The target is prefoldin subunit alpha from a Thermoprotei archaeon.

Target sequence: MELLRFNSFEEFLRHLNAQIEQTRSQLSELLRRYNEIKERAERLRSIEERLSKALGVKLESVNEIDLKGLKLVVGARPTDEAQVLMEVIQSLKNRLEVLMKLQKLIEDIAKNLREISDMTLLVETVNDIPVKILLCEAK

Starting minibinder: DYILEIYMRRRGPDGTIFYVKIRITILPDGDSVAVRVEALSNDDEAREEVREEFKEALEKIFGVEVS

Co-folded model of the target and the binder:
């Protein structure tokens, strides 16, 4: 939980825009990593299927095959890393949507409350998402 | 679920202080969302005016009827 102070709606909107861009960048990077892991898993699965046909055996979950002293490790399943990445990706998508909707709301408030050009904002955040906003007149 | 509270303090022309608390609640509703706006104030006219302003803005932003 954090308490942030902004001297104007413009300053707060700049903060929101920076958070949105940071979230977009993080989401883009995680999606790239997820796709790389997914592609690797699919290639390993294809290799496992071809080996199963060639050797006449069903490959096991851990997929270790001992061929005359040669240990083959074949895995075609998503890793725990891929599962964790998907959960984080979904969290970032939700965060991005909330921040973008909030940005539009704050823009509309600033436009419709014209007499509030000199406002101080106190913003309480939880996990960097605003949950309380105090609009204070600068006097 | 997302709950956002906005607190406003305003000084009227005669020096009277108006306080308005707006609570915005956003809930999942199938493939969409349900949006609710609640207002509390020490002045009934300010409460209704601010509530309606937020209701209209949120209906535009979310594209759903706000209760």
């Amino acid at each position: 939980m954090e308490l942030l102070r902004f001297n104007s709606f413009e300053e707060f909107l700049r903060h929101l825009n920076a958070q949105i861009e940071q979230t977009r960048s993080q989401l883009s990077e995680l999606l790239r990593r997820y796709n790389e892991i997914k592609e690797r898993a699919e290639r390993l699965r294809s290799i496992e299927e071809r080996l199963s046909k060639a050797l006449g055996v069903k490959l096991e979950s851990v997929n270790e095959i001992d061929l005359k002293g040669l240990k083959l490790v074949v895995g075609a399943r998503p890793t725990d890393e891929a599962q964790v990445l998907m959960e984080v990706i979904q969290s970032l998508k939700n965060r991005l949507e909330v921040l973008m909707k909030l940005q539009k709301l704050i823009e509309d408030i600033a436009k419709n409350l014209r007499e509030i050009s000199d406002m101080t904002l106190l913003v309480e955040t939880v996990n960097d998402i605003p949950v309380k906003i105090l609009l204070c007149e600068a006097k | 679920d997302y709950i956002l509270e906005i607190y406003m303090r305003r000084r009227g022309p005669d020096g009277t202080i108006f306080y308005v608390k707006i609570r915005i609640t956003i809930l999942p509703d199938g493939d969409s969302v349900a949006v609710r706006v609640e207002a509390l104030s020490n002045d009934d006219e300010a409460r209704e005016e601010v509530r309606e302003e937020f209701k209209e803005a949120l209906e535009k932003i979310f594209g759903v009827e706000v209760s």

All structures and binding outcomes here are computed predictions, and none is an experimental measurement.

## Mutant 1: Phe54Leu

Q: Phe54, in the binder's first helix, packs against the target's Leu105 and Ile109. What does the smaller leucine do here?

A: Predicted affinity is about the same. Leu54 keeps Ile109 and gives up Leu105, so an aromatic ring seems dispensable. The starting design remains the parent sequence, the best so far, on which each mutant is built.

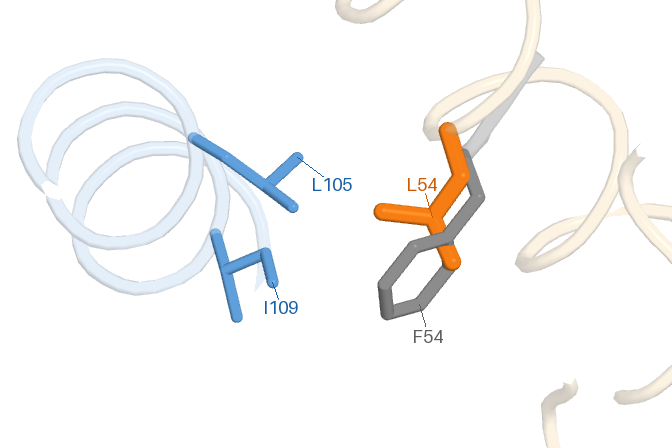
Phe54Leu beside the target's Leu105 and Ile109, with the old side chain gray, the new one orange and target residues blue. The close-ups each come from a single predicted structure, whose polar contacts are dashed; the text counts only contacts that most of the models share.

## Mutant 2: Leu4Met and Arg10Lys

Q: In the binder's first strand, Leu4 packs on the target's Val131 and Ile133, while Arg10 forms a salt bridge with Glu115 and touches Ile116. How do Leu4Met and Arg10Lys fare together?

A: The mutant is a poorer predicted binder and is dropped. Its placement on the target is too uncertain to read contacts from, and neither conservative substitution can be singled out.

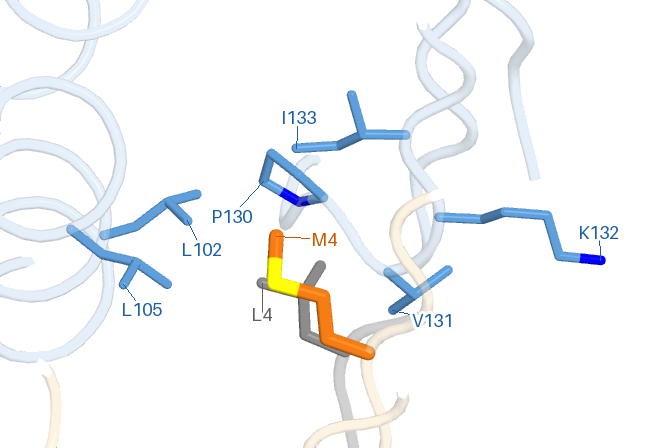
Leu4Met near the target's Val131 and Ile133.

## Mutant 3: Tyr2Lys

Q: The binder's Tyr2 rests on the target's Val98 and Ile129 and hydrogen-bonds to the backbone of Pro130. What follows from Tyr2Lys?

A: Predicted affinity decreases sharply, so Tyr2 stays. No reliable binding arrangement emerges, but a flexible, charged lysine is plausibly a poor replacement for a ring covering hydrophobic side chains.

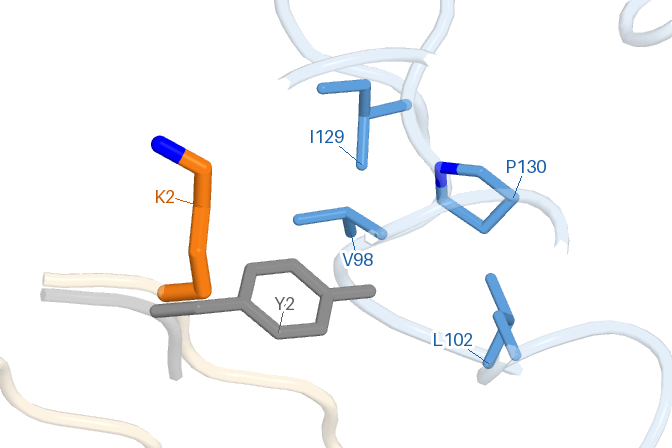
Tyr2Lys with the target's Val98, Ile129 and Pro130.

## Mutant 4: Glu53Val

Q: Glu53, on the binder's helix, only grazes the target's Leu113. What happens with valine in its place?

A: The mutant is predicted to bind more tightly and becomes the parent sequence. Val53 packs on Leu113, and the binder's Arg11 gains a backbone hydrogen bond with the target's Glu137. A small hydrophobic side chain probably suits the neighboring leucine better than a carboxylate does.

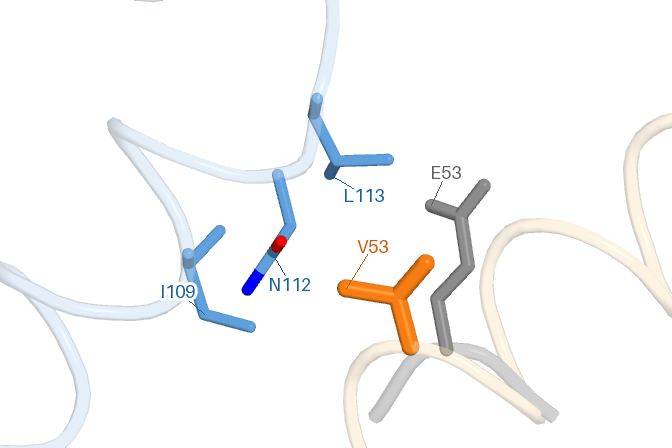
Glu53Val beside the target's Ile109, Asn112 and Leu113.

## Mutant 5: Val50Arg

Q: One helical turn away, the binder's Val50 also just brushes the target's Leu113. What is the effect of Val50Arg?

A: Predicted affinity hardly moves, and Val50 is kept. Arg50 packs on Leu113 and forms a salt bridge with the target's Glu115, while the binder's Arg10 reaches Glu137. However, the binder's Ile6 and Ala57 lose their packing on Leu135 and Asp108, respectively, so gains and losses may cancel.

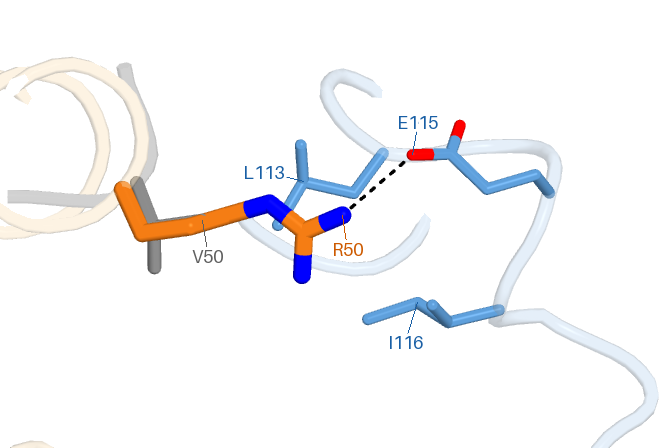
Val50Arg near the target's Leu113, Glu115 and Ile116.

## Mutant 6: Leu4Val

Q: The binder's Leu4 spans Val131 and Ile133 on a target strand. How does Leu4Val compare?

A: It is expected to reduce affinity and is discarded. Val4 reaches Val131 but not Ile133, suggesting that it is too short. The binder's Ile6 and Ala57 also lose packing, although Val53 picks up the target's Asn112.

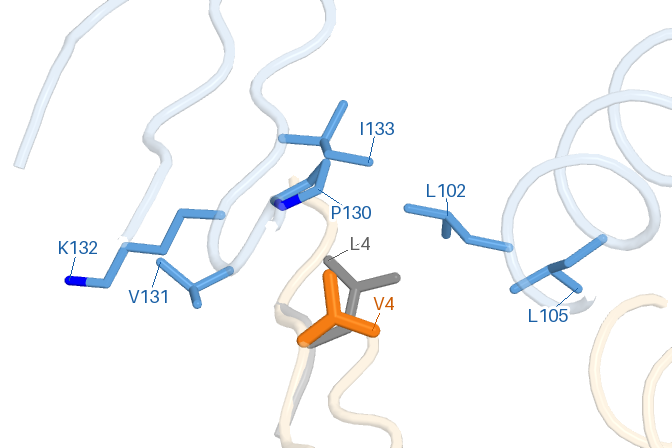
Leu4Val with the target's Val131 and Ile133.

## Mutant 7: Arg9Lys

Q: Arg9, in the binder's first strand, makes only glancing contact with the target's Met119, Leu135 and Glu137. What does Arg9Lys do?

A: Predicted binding is essentially unchanged, as is the parent sequence. Lys9 is just as peripheral, which probably explains the tolerance, even though the binder's Ile6 slips off Leu135.

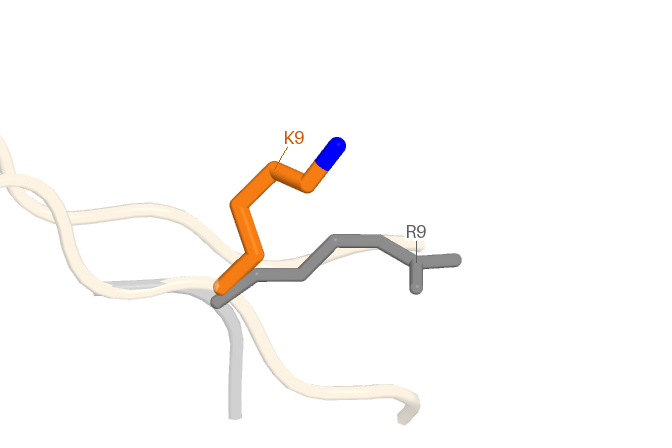
Arg9Lys, with no target residue close enough to be drawn.

## Mutant 8: Ile24Val and Leu58Phe

Q: Ile24, in the binder's second strand, lightly touches the target's Leu105, and the helix residue Leu58 packs against it. What comes of combining Ile24Val with Leu58Phe?

A: The result is a much poorer predicted binder, with no dependable pose, and it is set aside. The ring may crowd Leu105 or the valine may leave a gap, but the pair cannot separate these possibilities.

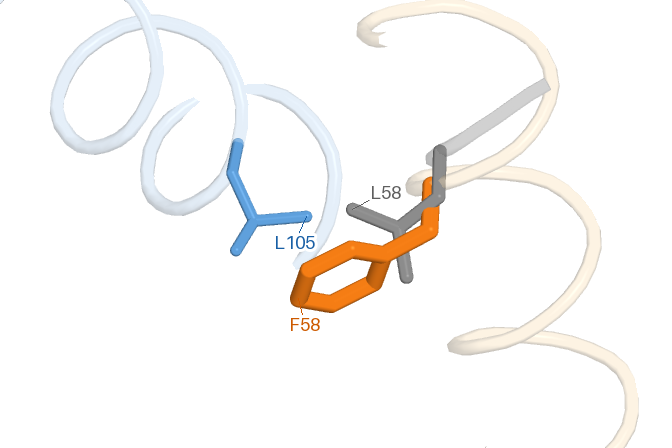
Leu58Phe beside the target's Leu105.

## Mutant 9: Leu58Val

Q: What if the binder's Leu58, which packs on the target's Leu105, becomes valine with no other change?

A: Predicted affinity decreases steeply, and Leu58 is retained. Val58 scarcely reaches Leu105. Being hydrophobic is apparently not enough here without the right length and shape, and valine is also less favorable in a helix.

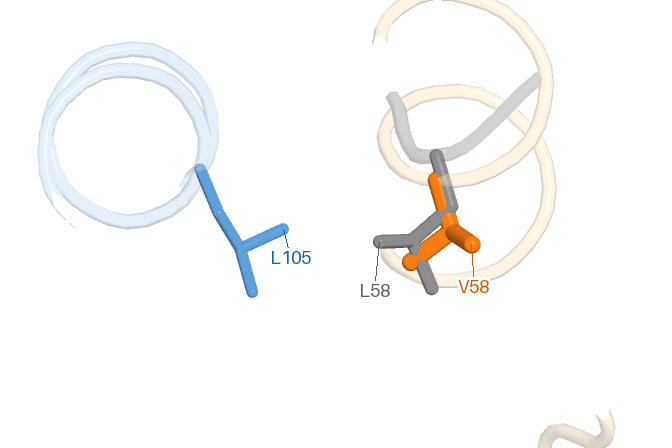
Leu58Val beside the target's Leu105.

## Mutant 10: Phe54Trp

Q: The binder's Phe54 lies against the target's Leu105 and Ile109. How does the larger tryptophan perform?

A: The mutant is predicted to bind more weakly and is not kept. Trp54 touches both residues, but the binder's Ala57 loses the target's Asp108. Since leucine is tolerated here, the extra bulk may be nudging the helix away.

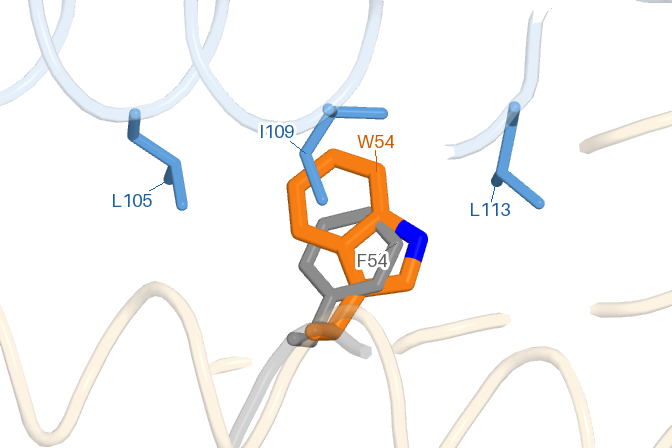
Phe54Trp among the target's Leu105, Ile109 and Leu113.

## Mutant 11: Glu49Arg

Q: Glu49, on the binder's helix, has no lasting contact with the target. What does reversing its charge with Glu49Arg do?

A: Predicted affinity increases, giving a new parent sequence that also carries Val53. Arg49 forms a salt bridge with Glu115 in a target loop. The binder's Met8 now packs on Ile116, and its Arg10 hydrogen-bonds to the Glu115 backbone. Replacing a like charge with an opposite one probably helps, and Val50Arg, which reaches the same glutamate without a predicted gain, removes no such charge.

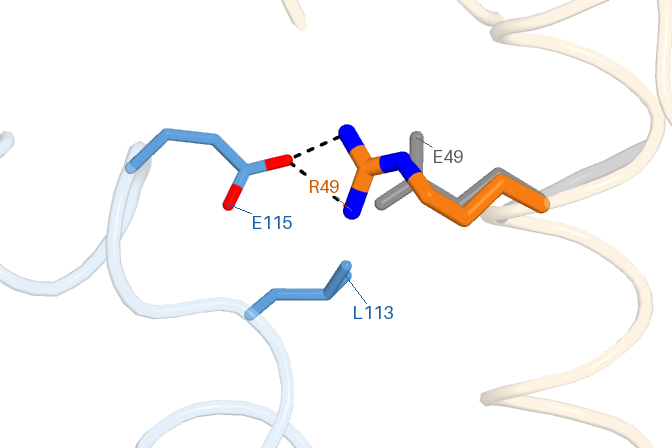
Glu49Arg with the target's Leu113 and Glu115.

## Mutant 12: Glu5Met and Phe62Asn

Q: The binder's Glu5 makes backbone hydrogen bonds with the target's Val131 and Ile133, and its helix residue Phe62 packs on Lys101. What do Glu5Met and Phe62Asn do together?

A: They are expected to reduce affinity greatly, and both are dropped. Met5 preserves the strand pairing, but Asn62 has no steady contact. The binder's Leu4 and Ile24 gain packing, while Arg11 loses its bond to the target's Glu137 and Lys60 its salt bridge to Asp108. Loss of the ring is a plausible cause, though neither substitution is tested alone.

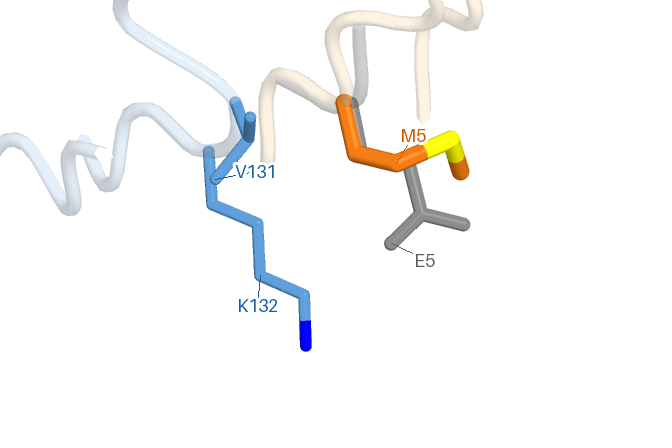
Glu5Met beside the target's Val131 and Lys132.

## Mutant 13: Leu58Gln

Q: Glutamine is close to leucine in size, but polar. What happens when it replaces the binder's Leu58 against the target's Leu105?

A: This mutant is predicted to bind far more weakly, so the parent sequence stands. Its pose is uncertain, but burying an amide against leucine is probably costly. Together with Leu58Val, this suggests that the position needs both reach and hydrophobicity.

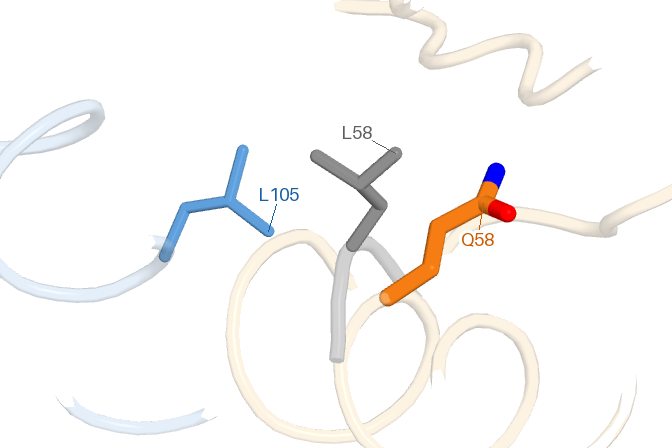
Leu58Gln next to the target's Leu105.

## Mutant 14: Arg9Pro

Q: The binder's Arg9 skims the target's Met119, Leu135 and Glu137. What does a rigid proline do at this strand position?

A: Predicted affinity stays roughly level, and Arg9 remains. Pro9 packs on Met119 and Leu135, and the binder's Met8 reaches Leu113. Its Arg10 and Arg11 trade backbone-mediated hydrogen bonds for salt bridges with the target's Glu115 and Glu137, respectively. The added packing may be offset by proline's constraint on the strand.

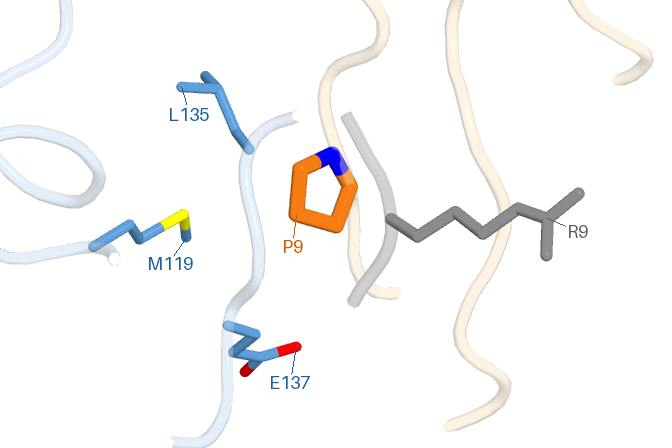
Arg9Pro with the target's Met119, Leu135 and Glu137.

## Mutant 15: Arg9His and Phe54Tyr

Q: The binder's Arg9 sits loosely by the target's Met119, Leu135 and Glu137, whereas Phe54 packs on Leu105 and Ile109. How does Arg9His with Phe54Tyr fare?

A: Predicted affinity decreases markedly, and the pair is rejected. His9 stays peripheral, Tyr54 loses Leu105, and the binder's Met8, Val53 and Ala57 all lose packing. Because position 9 accepts lysine and proline, a hydroxyl in a hydrophobic site is the likelier culprit, though it is not isolated.

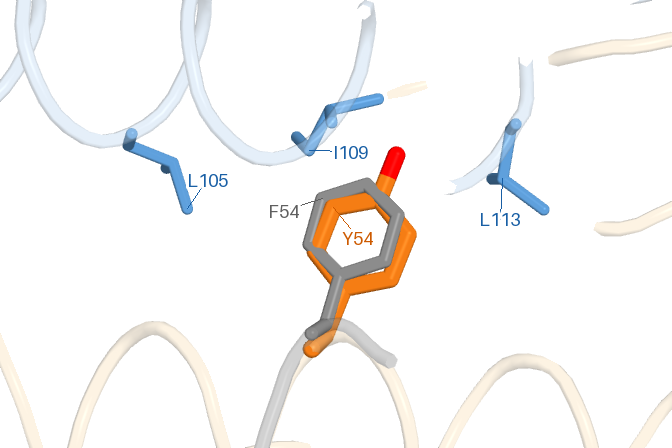
Phe54Tyr near the target's Leu105, Ile109 and Leu113.

## Mutant 16: Arg49His and Phe54Gly

Q: On the binder's helix, Arg49 pairs with the target's Glu115, and Phe54 covers Leu105 and Ile109. What follows from Arg49His plus Phe54Gly?

A: The mutant is a far poorer predicted binder and goes no further. His49 merely brushes Leu113, and Gly54 has no stable contact. The binder's Val53 loses Leu113, and its Lys60 loses Asp108. Both the broken salt bridge and the missing hydrophobic side chain probably contribute, in unknown proportion.

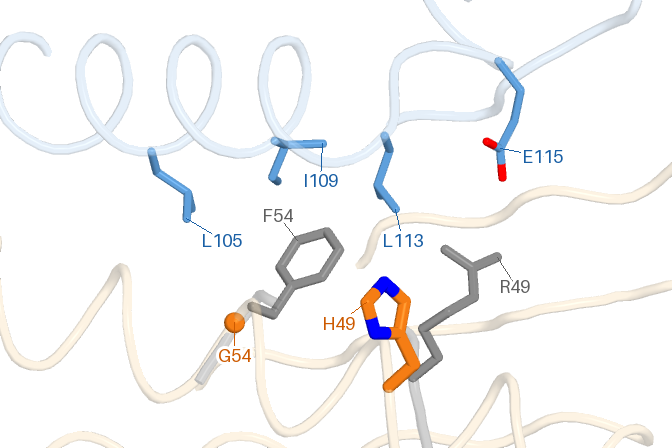
Phe54Gly and Arg49His with the target's Leu105, Ile109, Leu113 and Glu115.

## Mutant 17: Arg10Tyr and Phe62Tyr

Q: The binder's Arg10 now hydrogen-bonds to the backbone of the target's Glu115, forms a salt bridge with Asp118 and packs on Glu137, while Phe62 rests on Lys101. What do Arg10Tyr and Phe62Tyr produce?

A: Together they are expected to enhance affinity, and both join the parent sequence. Tyr10 packs on Glu115, Ile116 and Met119, and Tyr62 keeps Lys101. A ring may suit this partly hydrophobic loop better than arginine does, but the credit belongs to the pair.

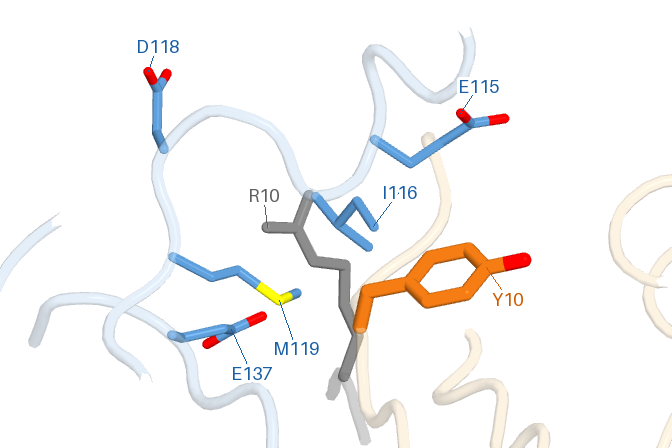
Arg10Tyr among the target's Glu115, Ile116, Asp118, Met119 and Glu137.

## Mutant 18: Glu5Asp and Tyr62Arg

Q: The binder's Glu5 pairs through its backbone with the target's Val131 and Ile133, and Tyr62 lies on Lys101. What is the result of Glu5Asp with Tyr62Arg?

A: The mutant is predicted to bind much more weakly, and neither substitution is kept. Asp5 maintains the pairing, but Arg62 finds no lasting partner. The binder's Val33, Phe54 and Ala57 gain contacts, while Met8 loses the target's Ile116, and Tyr10 and Arg49 lose Glu115. Arginine may be repelled by Lys101, and aspartate is a poor strand former, so either could matter.

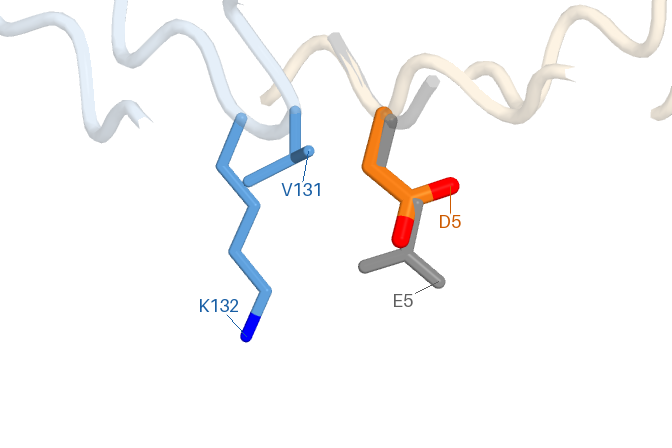
Glu5Asp beside the target's Val131 and Lys132.

## What the predictions favor

The best design is mutant 17, which carries Arg10Tyr, Glu49Arg, Glu53Val and Phe62Tyr. It is a far better predicted binder than the starting design, and its interface is modelled with confidence.

Final sequence: DYILEIYMRYRGPDGTIFYVKIRITILPDGDSVAVRVEALSNDDEARERVREVFKEALEKIYGVEVS

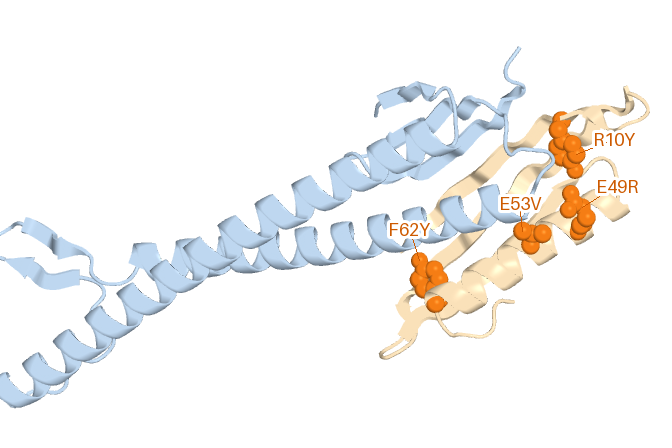
The final complex, with the target pale blue, the binder pale orange and side chains that differ from the start as orange spheres.

The predictions favor a binder that pairs a strand with the target's strand and lays a helix against its helix. Binder positions 5 and 7 supply backbone hydrogen bonds to the target's Val131, Ile133 and Leu135, supported by hydrophobic packing from Leu4, Ile6 and Met8. Position 2 prefers tyrosine to lysine, and position 4 prefers leucine to the shorter valine.

On the binder's helix, Phe54, Leu58 and Ile61 gather around the target's Leu105. Position 58 favors leucine over a shorter or polar side chain, and position 54 accepts phenylalanine or leucine but does worse with tryptophan. An aromatic ring at 62, against the target's Lys101, appears preferable to asparagine or arginine, although that evidence comes only from paired substitutions.

Near the target's loop from Leu113 to Met119, the predictions favor valine at binder position 53, arginine at 49 and, as tested with Tyr62, tyrosine at 10. Positions 9 and 50 look more forgiving. The main things to avoid are acidic side chains facing this loop and polar, undersized or oversized ones at the hydrophobic center of the interface.